# Side-chain swaps in a minibinder against a Campylobacter concisus winged helix-turn-helix protein

The site on this target, a winged helix-turn-helix domain-containing protein from Campylobacter concisus, posed a problem of mixed chemistry. Leucines and isoleucines lay near serines, threonines and charged residues, so a binder had to cover nonpolar surface without stranding polar groups. All structures and outcomes reported here were computed, and none was tested experimentally.

Target sequence: MLPSYKDMMLPILEFVAQKKEANRAEISKFIIEYFKLKDEDILQKIKSGTFTYISRTSWALSYLATTAQVKSKPEKVPLQKVGRSLFAITNFGKELVSSKDKKSKFLTWYDEIYKQEIRQEKKEATENTPDDNIDEALCKIKEELKSEILFSILEKEPRFFNTL

Starting binder, 82 residues: SAEEDDAIIIGMFRGIVERLEILVAAPGVTADEYKVLLSLLNKSVPFAKFNVSDPDNPKYQRVLKRAKRLAKRIKRKIKKLQ

Structure prediction before any mutation:
């Protein structure tokens, strides 16, 4: 099974720290090797046609750089872009990955940055990218359009239309 | 290469916008649902800007303009339902 973007984030940060700088292709290759992805994992595509592992890797990079959040704290950004398709660890990131309790520190940092978006129902969907959430919403709409008039039922569904 | 990466990133961005256009056009979408769709769209813009190597790429710029138009459309639909 493919790892989530959140599962990829700390390994990516450690890899970039080791390499000093890494491009997107190197990071994507690292993900295949680190998670021991099989051919079925590598060939899985999101509905737009992009390979799922490439999509999730690209989102993991964006989340590490906190560019997905408008109100990020620059001093707590572990990854930065230093050139065209080239990524490097920051001083904050170096401190995080050099720690004996780096997994705990990563999870604490993640919760601090993204805690406003964490809810009990969204917890199951927080490991989905926006791409994944959009695909789920499209599948639900196509299913509901095939099965009669269900608009009143749709209004009584869970809060997030695209997370079902 | 950077060019190959940009084709992938632009394709992902275009795919996000196109799928959101389908969702926005669906019948019976509530104001709260439009707000979720707008949130997803707004997340896709900084994602694409961060990941693309050449922001002057005309294919990227075309998708960016399309995304901005969609955002305006969603905002109008929210206003109409409130």
């Amino acid at each position: 099974m493919l790892p989530s973007y959140k599962d990829m984030m700390l390994p990516i940060l450690e890899f970039v720290a080791q390499k000093k700088e890494a491009n997107r292709a190197e990071i994507s290759k690292f993900i295949i090797e680190y998670f021991k992805l099989k051919d079925e994992d590598i060939l899985q595509k999101i509905k737009s046609g992009t390979f799922t592992y490439i999509s999730r890797t690209s989102w993991a990079l964006s989340y590490l750089a906190t560019t997905a959040q408008v109100k990020s704290k620059p001093e707590k950004v572990p990854l930065q872009k230093v050139g065209r398709s080239l990524f490097a660890i920051t001083n904050f990131g170096k401190e995080l990955v050099s720690s004996k309790d780096k997994k705990s520190k990563f999870l604490t940092w993640y919760d601090e940055i993204y805690k406003q978006e964490i809810r009990q129902e969204k917890k199951e969907a927080t490991e989905n990218t926006p791409d994944d959430n959009i695909d789920e919403a499209l599948c639900k709409i196509k299913e509901e359009l095939k099965s009669e008039i269900l608009f009143s039922i749709l209004e009584k569904e869970p809060r997030f239309f695209n997370t079902l | 290469s950077a060019e190959e990466d940009d084709a992938i990133i632009i394709g992902m961005f275009r795919g996000i916008v196109e799928r959101l256009e389908i969702l926005v056009a669906a019948p019976g979408v509530t104001a709260d649902e439009y707000k979720v769709l707008l949130s997803l769209l707004n997340k896709s813009v900084p994602f694409a800007k961060f990941n693309v190597s050449d922001p002057d790429n005309p294919k990227y710029q075309r998708v960016l303009k399309r995304a901005k138009r969609l955002a305006k459309r969603i905002k109008r639909k929210i206003k109409k339902l409130q």

The binder met the target through its first two helices and adjoining loops. Each mutant was made from, and compared with, the best design up to that point, called the working design.

## 1. I9->Y

Binder I9, in the first helix, rested against target R24. The predicted call for I9->Y was a large reduction in binding. The mutant could not be placed reliably on the target, perhaps because tyrosine was too bulky for the space beside the arginine.

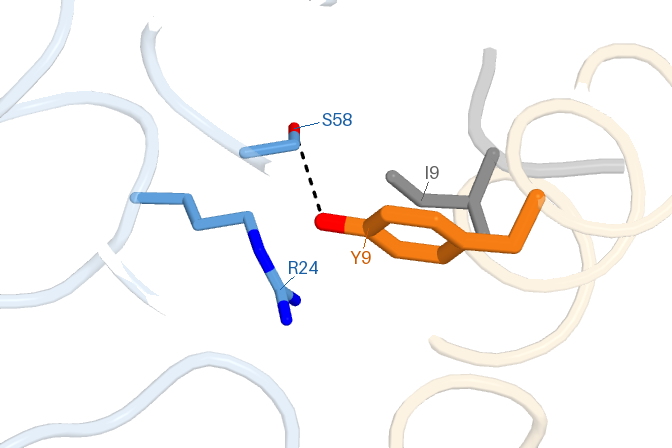
I9->Y near target R24 and S58, with the old side chain gray, the new one orange and target residues blue. Here and below, any dashes link polar atoms that lie close in one sampled model; a bond that most other predictions lack is treated as absent in the text.

## 2. F50->L

Binder F50, in the second helix, lay among target L61, S62, A65, T67, K81 and F87, and its backbone hydrogen-bonded to K81. With F50->L, the binder was expected to bind far less avidly. No dependable arrangement emerged, suggesting that leucine could not fill this pocket as the broad aromatic ring had.

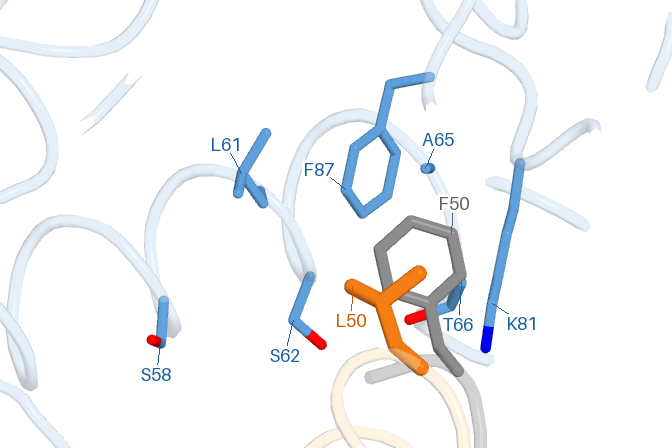
F50->L among target L61, S62, A65, K81 and F87.

## 3. F13->L and K43->P

Binder F13, in the first helix, had no lasting target contact, while K43, in the second, formed a salt bridge with target E117 and touched P130. Once both swaps were made, the modelled grip was much looser. The complex was left uncertain. Proline may have disrupted the helix, or leucine the binder's own packing, but the effects could not be separated.

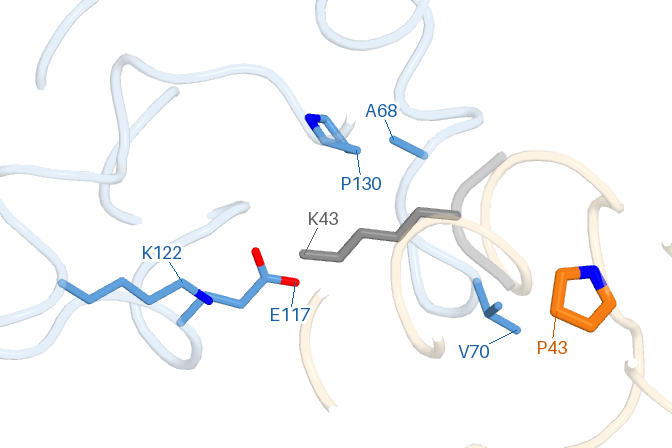
K43->P near target E117 and P130, with the mutant laid onto the earlier design's pose.

## 4. P46->K

Binder P46, in the second helix, sat against target T67. On making P46->K, predicted binding went down. No trustworthy placement was found. A long, charged side chain may have fitted poorly here, or proline may have helped shape the helix.

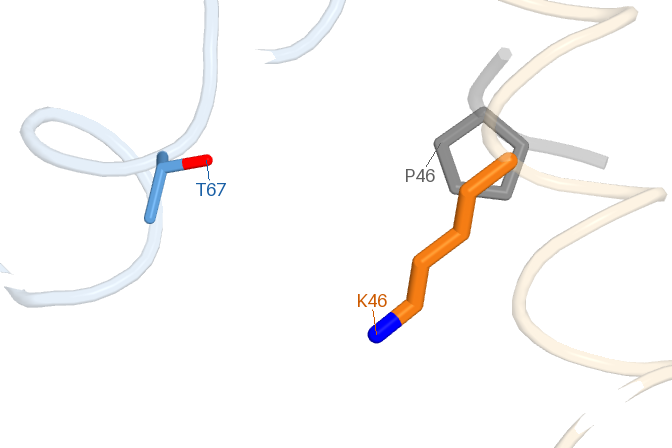
P46->K beside target T67.

## 5. S53->D

Binder S53, in the loop after the second helix, touched target R84 and hydrogen-bonded to the backbone of S85. S53->D gave a computed gain in affinity and became the working design. Aspartate kept those contacts, leaned on target S85 and added a salt bridge with K81. Its negative charge probably suited this basic patch.

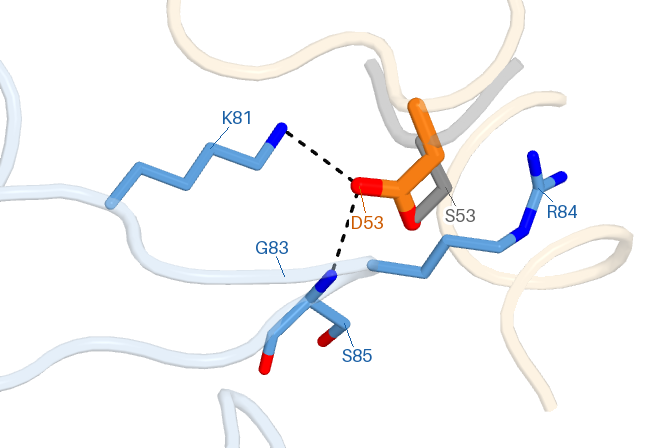
S53->D beside target K81, G83, R84 and S85.

## 6. P46->D

In the new working design, binder P46 still rested on target T67. The prediction for P46->D was sharply reduced binding. Aspartate made no persistent target contact, and binder V52 lost its backbone hydrogen bond to target K81. Since both charges had fared badly, proline's compact shape or backbone constraint seemed to matter.

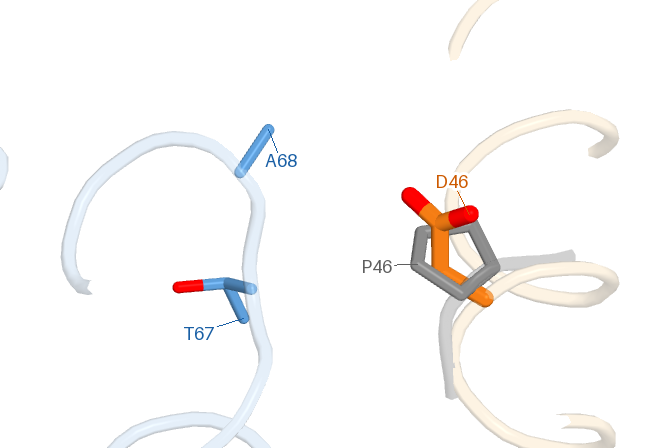
P46->D near target T67 and A68.

## 7. N51->H

Binder N51, at the end of the second helix, lay against and hydrogen-bonded to target R24, with backbone hydrogen bonds to R24 and K81. With N51->H, the binder was predicted to bind far more avidly, and the swap was carried forward. Histidine retained those interactions, reached target S58, L61 and F87, and hydrogen-bonded to the S58 backbone. Its ring apparently filled vacant space while preserving polar bonding.

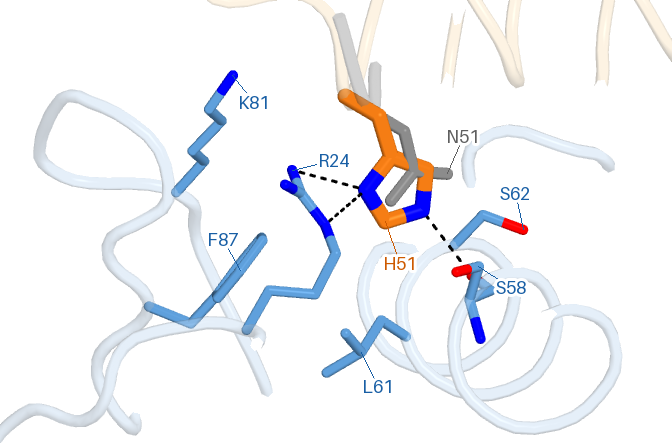
N51->H among target R24, S58, L61, K81 and F87.

## 8. R19->H and V52->W

Binder R19, in the first helix, formed salt bridges with target D131 and D135, hydrogen-bonded to the D131 backbone and touched S48, I134 and L138. Binder V52, in the loop, made a backbone hydrogen bond to target K81. The double mutant was expected to grip more loosely than the working design.

H19 kept the packing and reached target K47 but lost the bonds to the aspartates, while W52 only grazed K81. A new salt bridge from binder D6 to target R84 evidently did not compensate. Either swap could have been responsible.

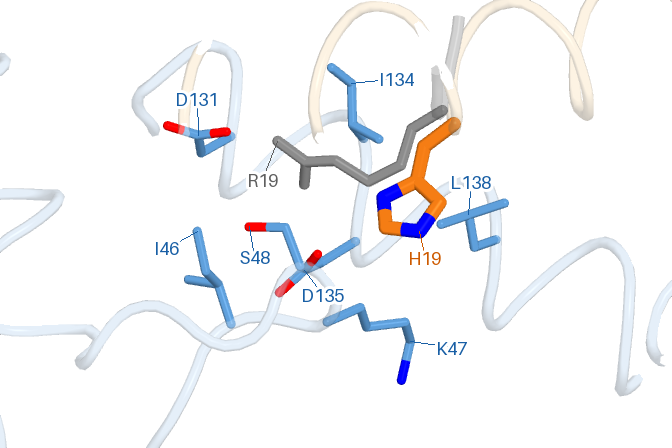
R19->H near target K47, S48, D131, I134, D135 and L138.

## 9. A26->K

Binder A26, in the loop after the first helix, just brushed target I141. With A26->K in place, computed binding fell. Lysine nevertheless settled against target I141 and formed a salt bridge with E144, so the contacts did not explain the result.

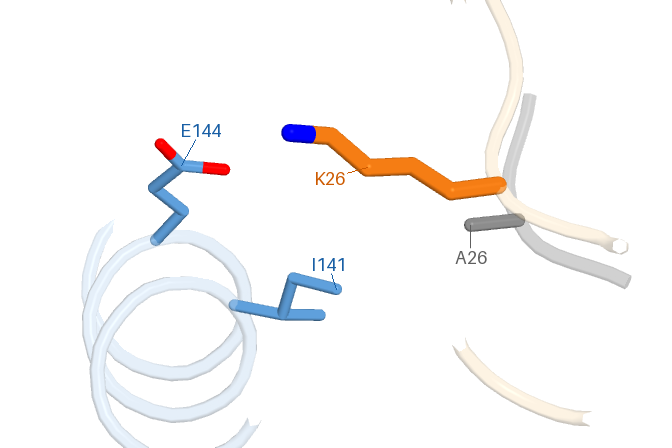
A26->K beside target I141 and E144.

## 10. I22->K

Binder I22, in the first helix, leaned on target L138. I22->K registered a predicted loss in affinity. Lysine still reached the same leucine, but a flexible, charged side chain was probably a poorer partner for it.

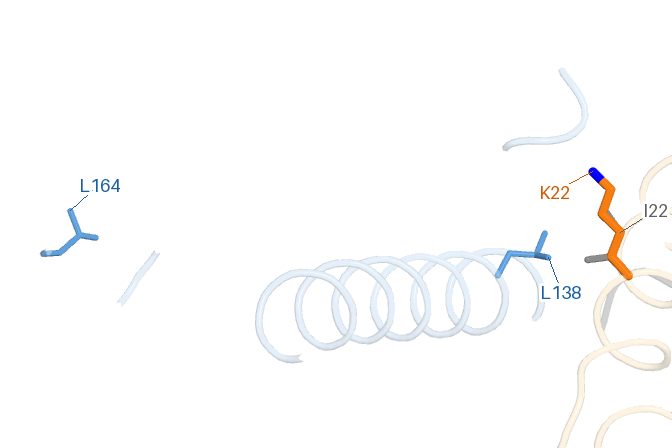
I22->K near target L138 and L164.

## 11. L20->Q

Binder L20, also in the first helix, contacted target I134. The modelled verdict on L20->Q was greatly reduced binding. Glutamine stayed against target I134, while binder V52 lost its backbone hydrogen bond to target K81. Placing an amide in this hydrophobic contact likely cost hydration without supplying a bonding partner.

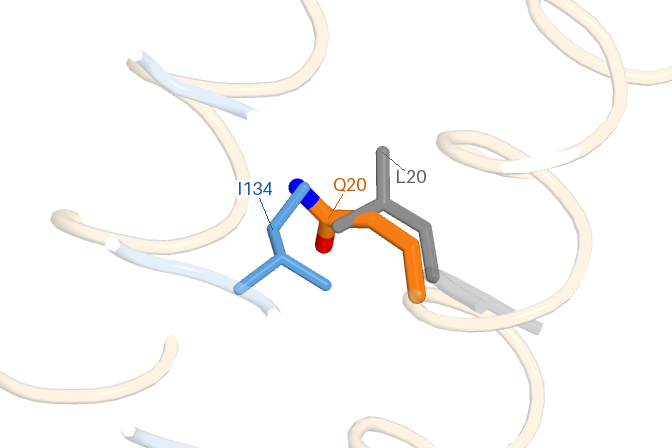
L20->Q beside target I134.

## 12. H51->V

Binder H51 hydrogen-bonded to target R24, S58 and K81 and fitted against L61 and F87. With H51->V, predicted avidity dropped steeply. The mutant had no reliable position on the target. Valine presumably lacked both the reach of histidine and the side-chain hydrogen bonding that histidine and asparagine shared.

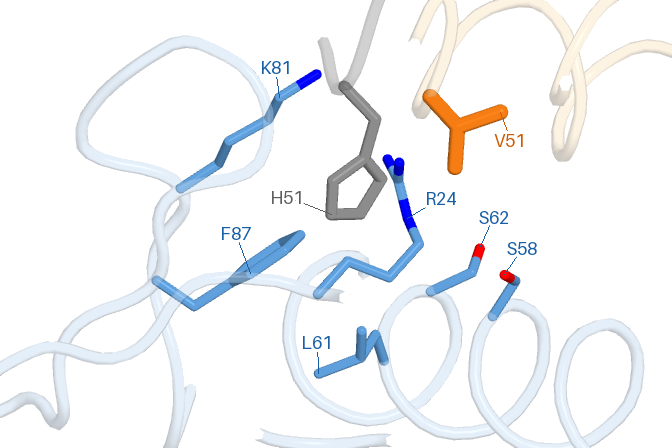
H51->V among target R24, S58, L61, K81 and F87.

## 13. R19->E and P46->M

Binder R19 paired with target D131 and D135, and binder P46 now only skimmed target T67. Once both were swapped, the computed grip was far looser than the working design's.

E19 touched target K47, I134 and L138 but had no salt bridges, and M46 made slight contact with target V70. Backbone hydrogen bonds from binder H51 to target R24 and from binder V52 to target K81 disappeared. Repulsion between glutamate and the aspartates was plausible, but removing the proline could also have contributed.

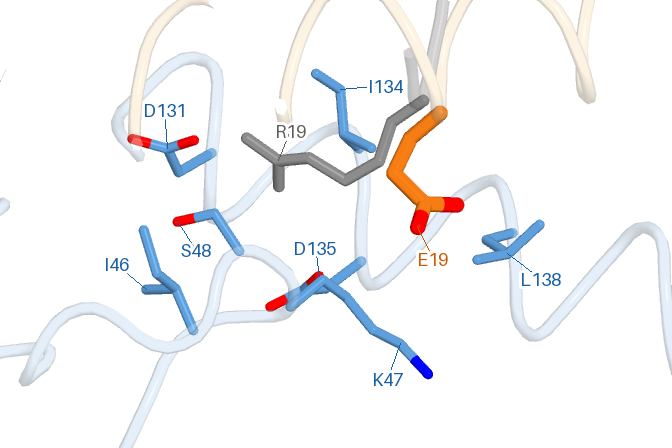
R19->E near target K47, D131, I134, D135 and L138.

## 14. G15->S

Binder G15, in the first helix, had only glancing contact with target S48. On making G15->S, predicted binding declined. Serine met target S48 more fully but gained no hydrogen bond to it. Crowding was possible, though the contacts gave no clear cause.

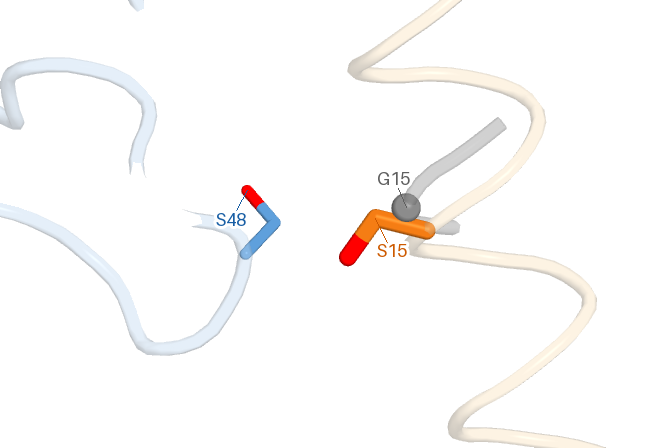
G15->S beside target S48.

## 15. L23->K

Binder L23, late in the first helix, nestled among target I134, A137, L138 and I141. L23->K showed a modelled loss in affinity. Lysine kept only target L138, which binder R19 and I22 no longer touched, and R19 also lost its salt bridge with target D131. The charge probably unsettled this nonpolar cluster.

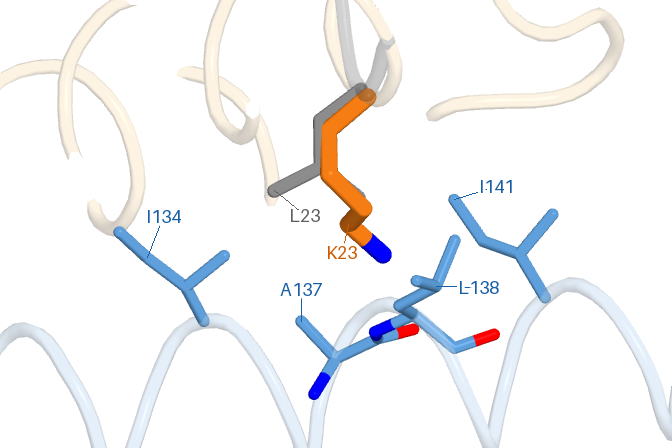
L23->K near target I134, A137, L138 and I141.

## 16. L23->Y

Binder L23 again started among target I134, A137, L138 and I141. The predicted call for L23->Y was reduced binding. Tyrosine touched only target A137 and I141, and binder R19 lost its hydrogen bond to the target D131 backbone. Together with the lysine result, this suggested that the patch favored leucine's shape as well as its hydrophobicity.

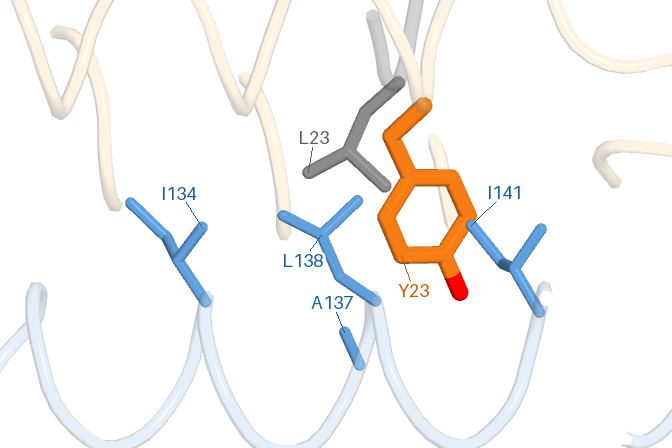
L23->Y near target I134, A137, L138 and I141.

## 17. M12->Q and K43->Q

Binder M12, in the first helix, lay against target T50, S55 and S58, while binder K43 paired with target E117 and touched P130. With both changed to glutamine, the binder was expected to bind more avidly, and this mutant became the working design.

Q12 stayed against target S55 and hydrogen-bonded to S55 and D131. Q43 kept target P130 but gave up the salt bridge, and binder D5 traded its salt bridge with target R24 for a backbone hydrogen bond. An amide plausibly suited the polar surroundings of position 12, although neither swap was tested alone.

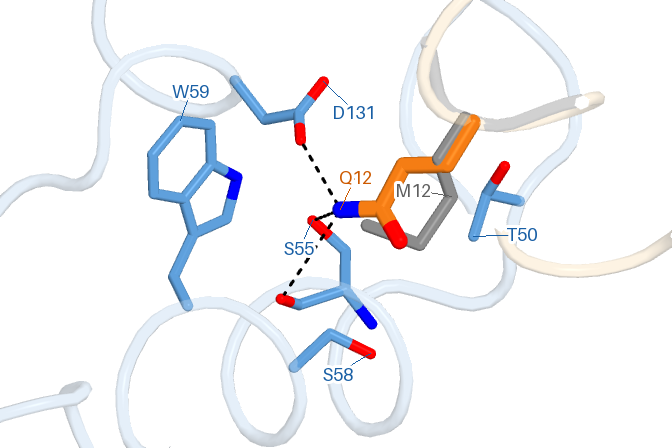
M12->Q near target T50, S55, S58, W59 and D131.

## 18. L40->V

Binder L40, in the second helix, spanned target P130, N133 and I134. Once L40->V was made, the predicted grip was much looser. Valine reached only target I134 and was probably too short to cover the rest.

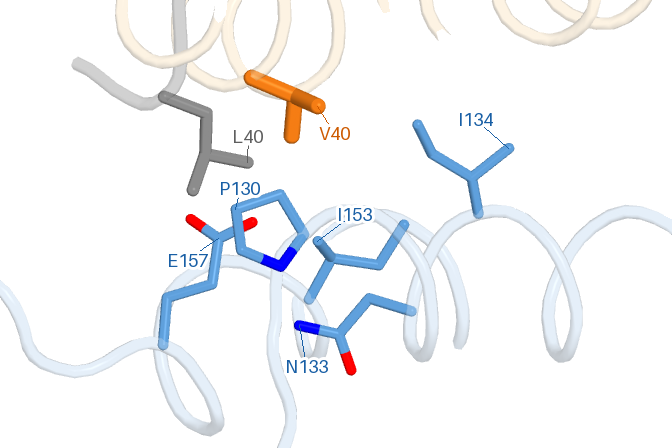
L40->V near target P130, N133 and I134.

## The final design

The best design overall was mutant 17, carrying S53->D, N51->H, M12->Q and K43->Q. It was predicted to bind far better than the starting design, with a confidently modelled interface.

Final binder sequence: SAEEDDAIIIGQFRGIVERLEILVAAPGVTADEYKVLLSLLNQSVPFAKFHVDDPDNPKYQRVLKRAKRLAKRIKRKIKKLQ

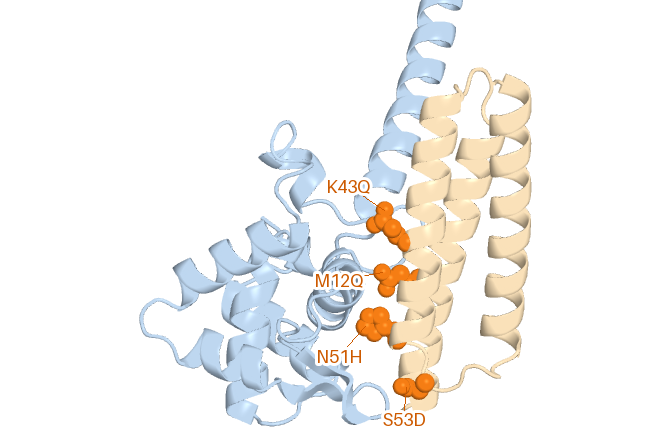
The final complex, with the target pale blue, the binder pale orange and side chains that differ from the start as orange spheres.

## What the target wanted

Around target I134, L138 and I141, the predictions favored aliphatic binder residues: L20, I22, L23 and L40. Near target L61 and F87, they favored an aromatic ring at binder position 50 and a hydrogen-bonding histidine at 51, with aspartate at 53 to meet target K81. Arginine at binder position 19 matched target D131 and D135, and glutamine at 12 matched S55 and D131, although the evidence for both came from paired swaps.

The predictions argued against polar or charged groups in the hydrophobic cluster, tyrosine at binder positions 9 or 23, smaller side chains at 40, 50 or 51, and replacing P46. Extra contact alone was not enough, as serine at 15 and lysine at 26 showed. The favored designs added polar interactions where the target offered partners, while keeping the hydrophobic cluster covered.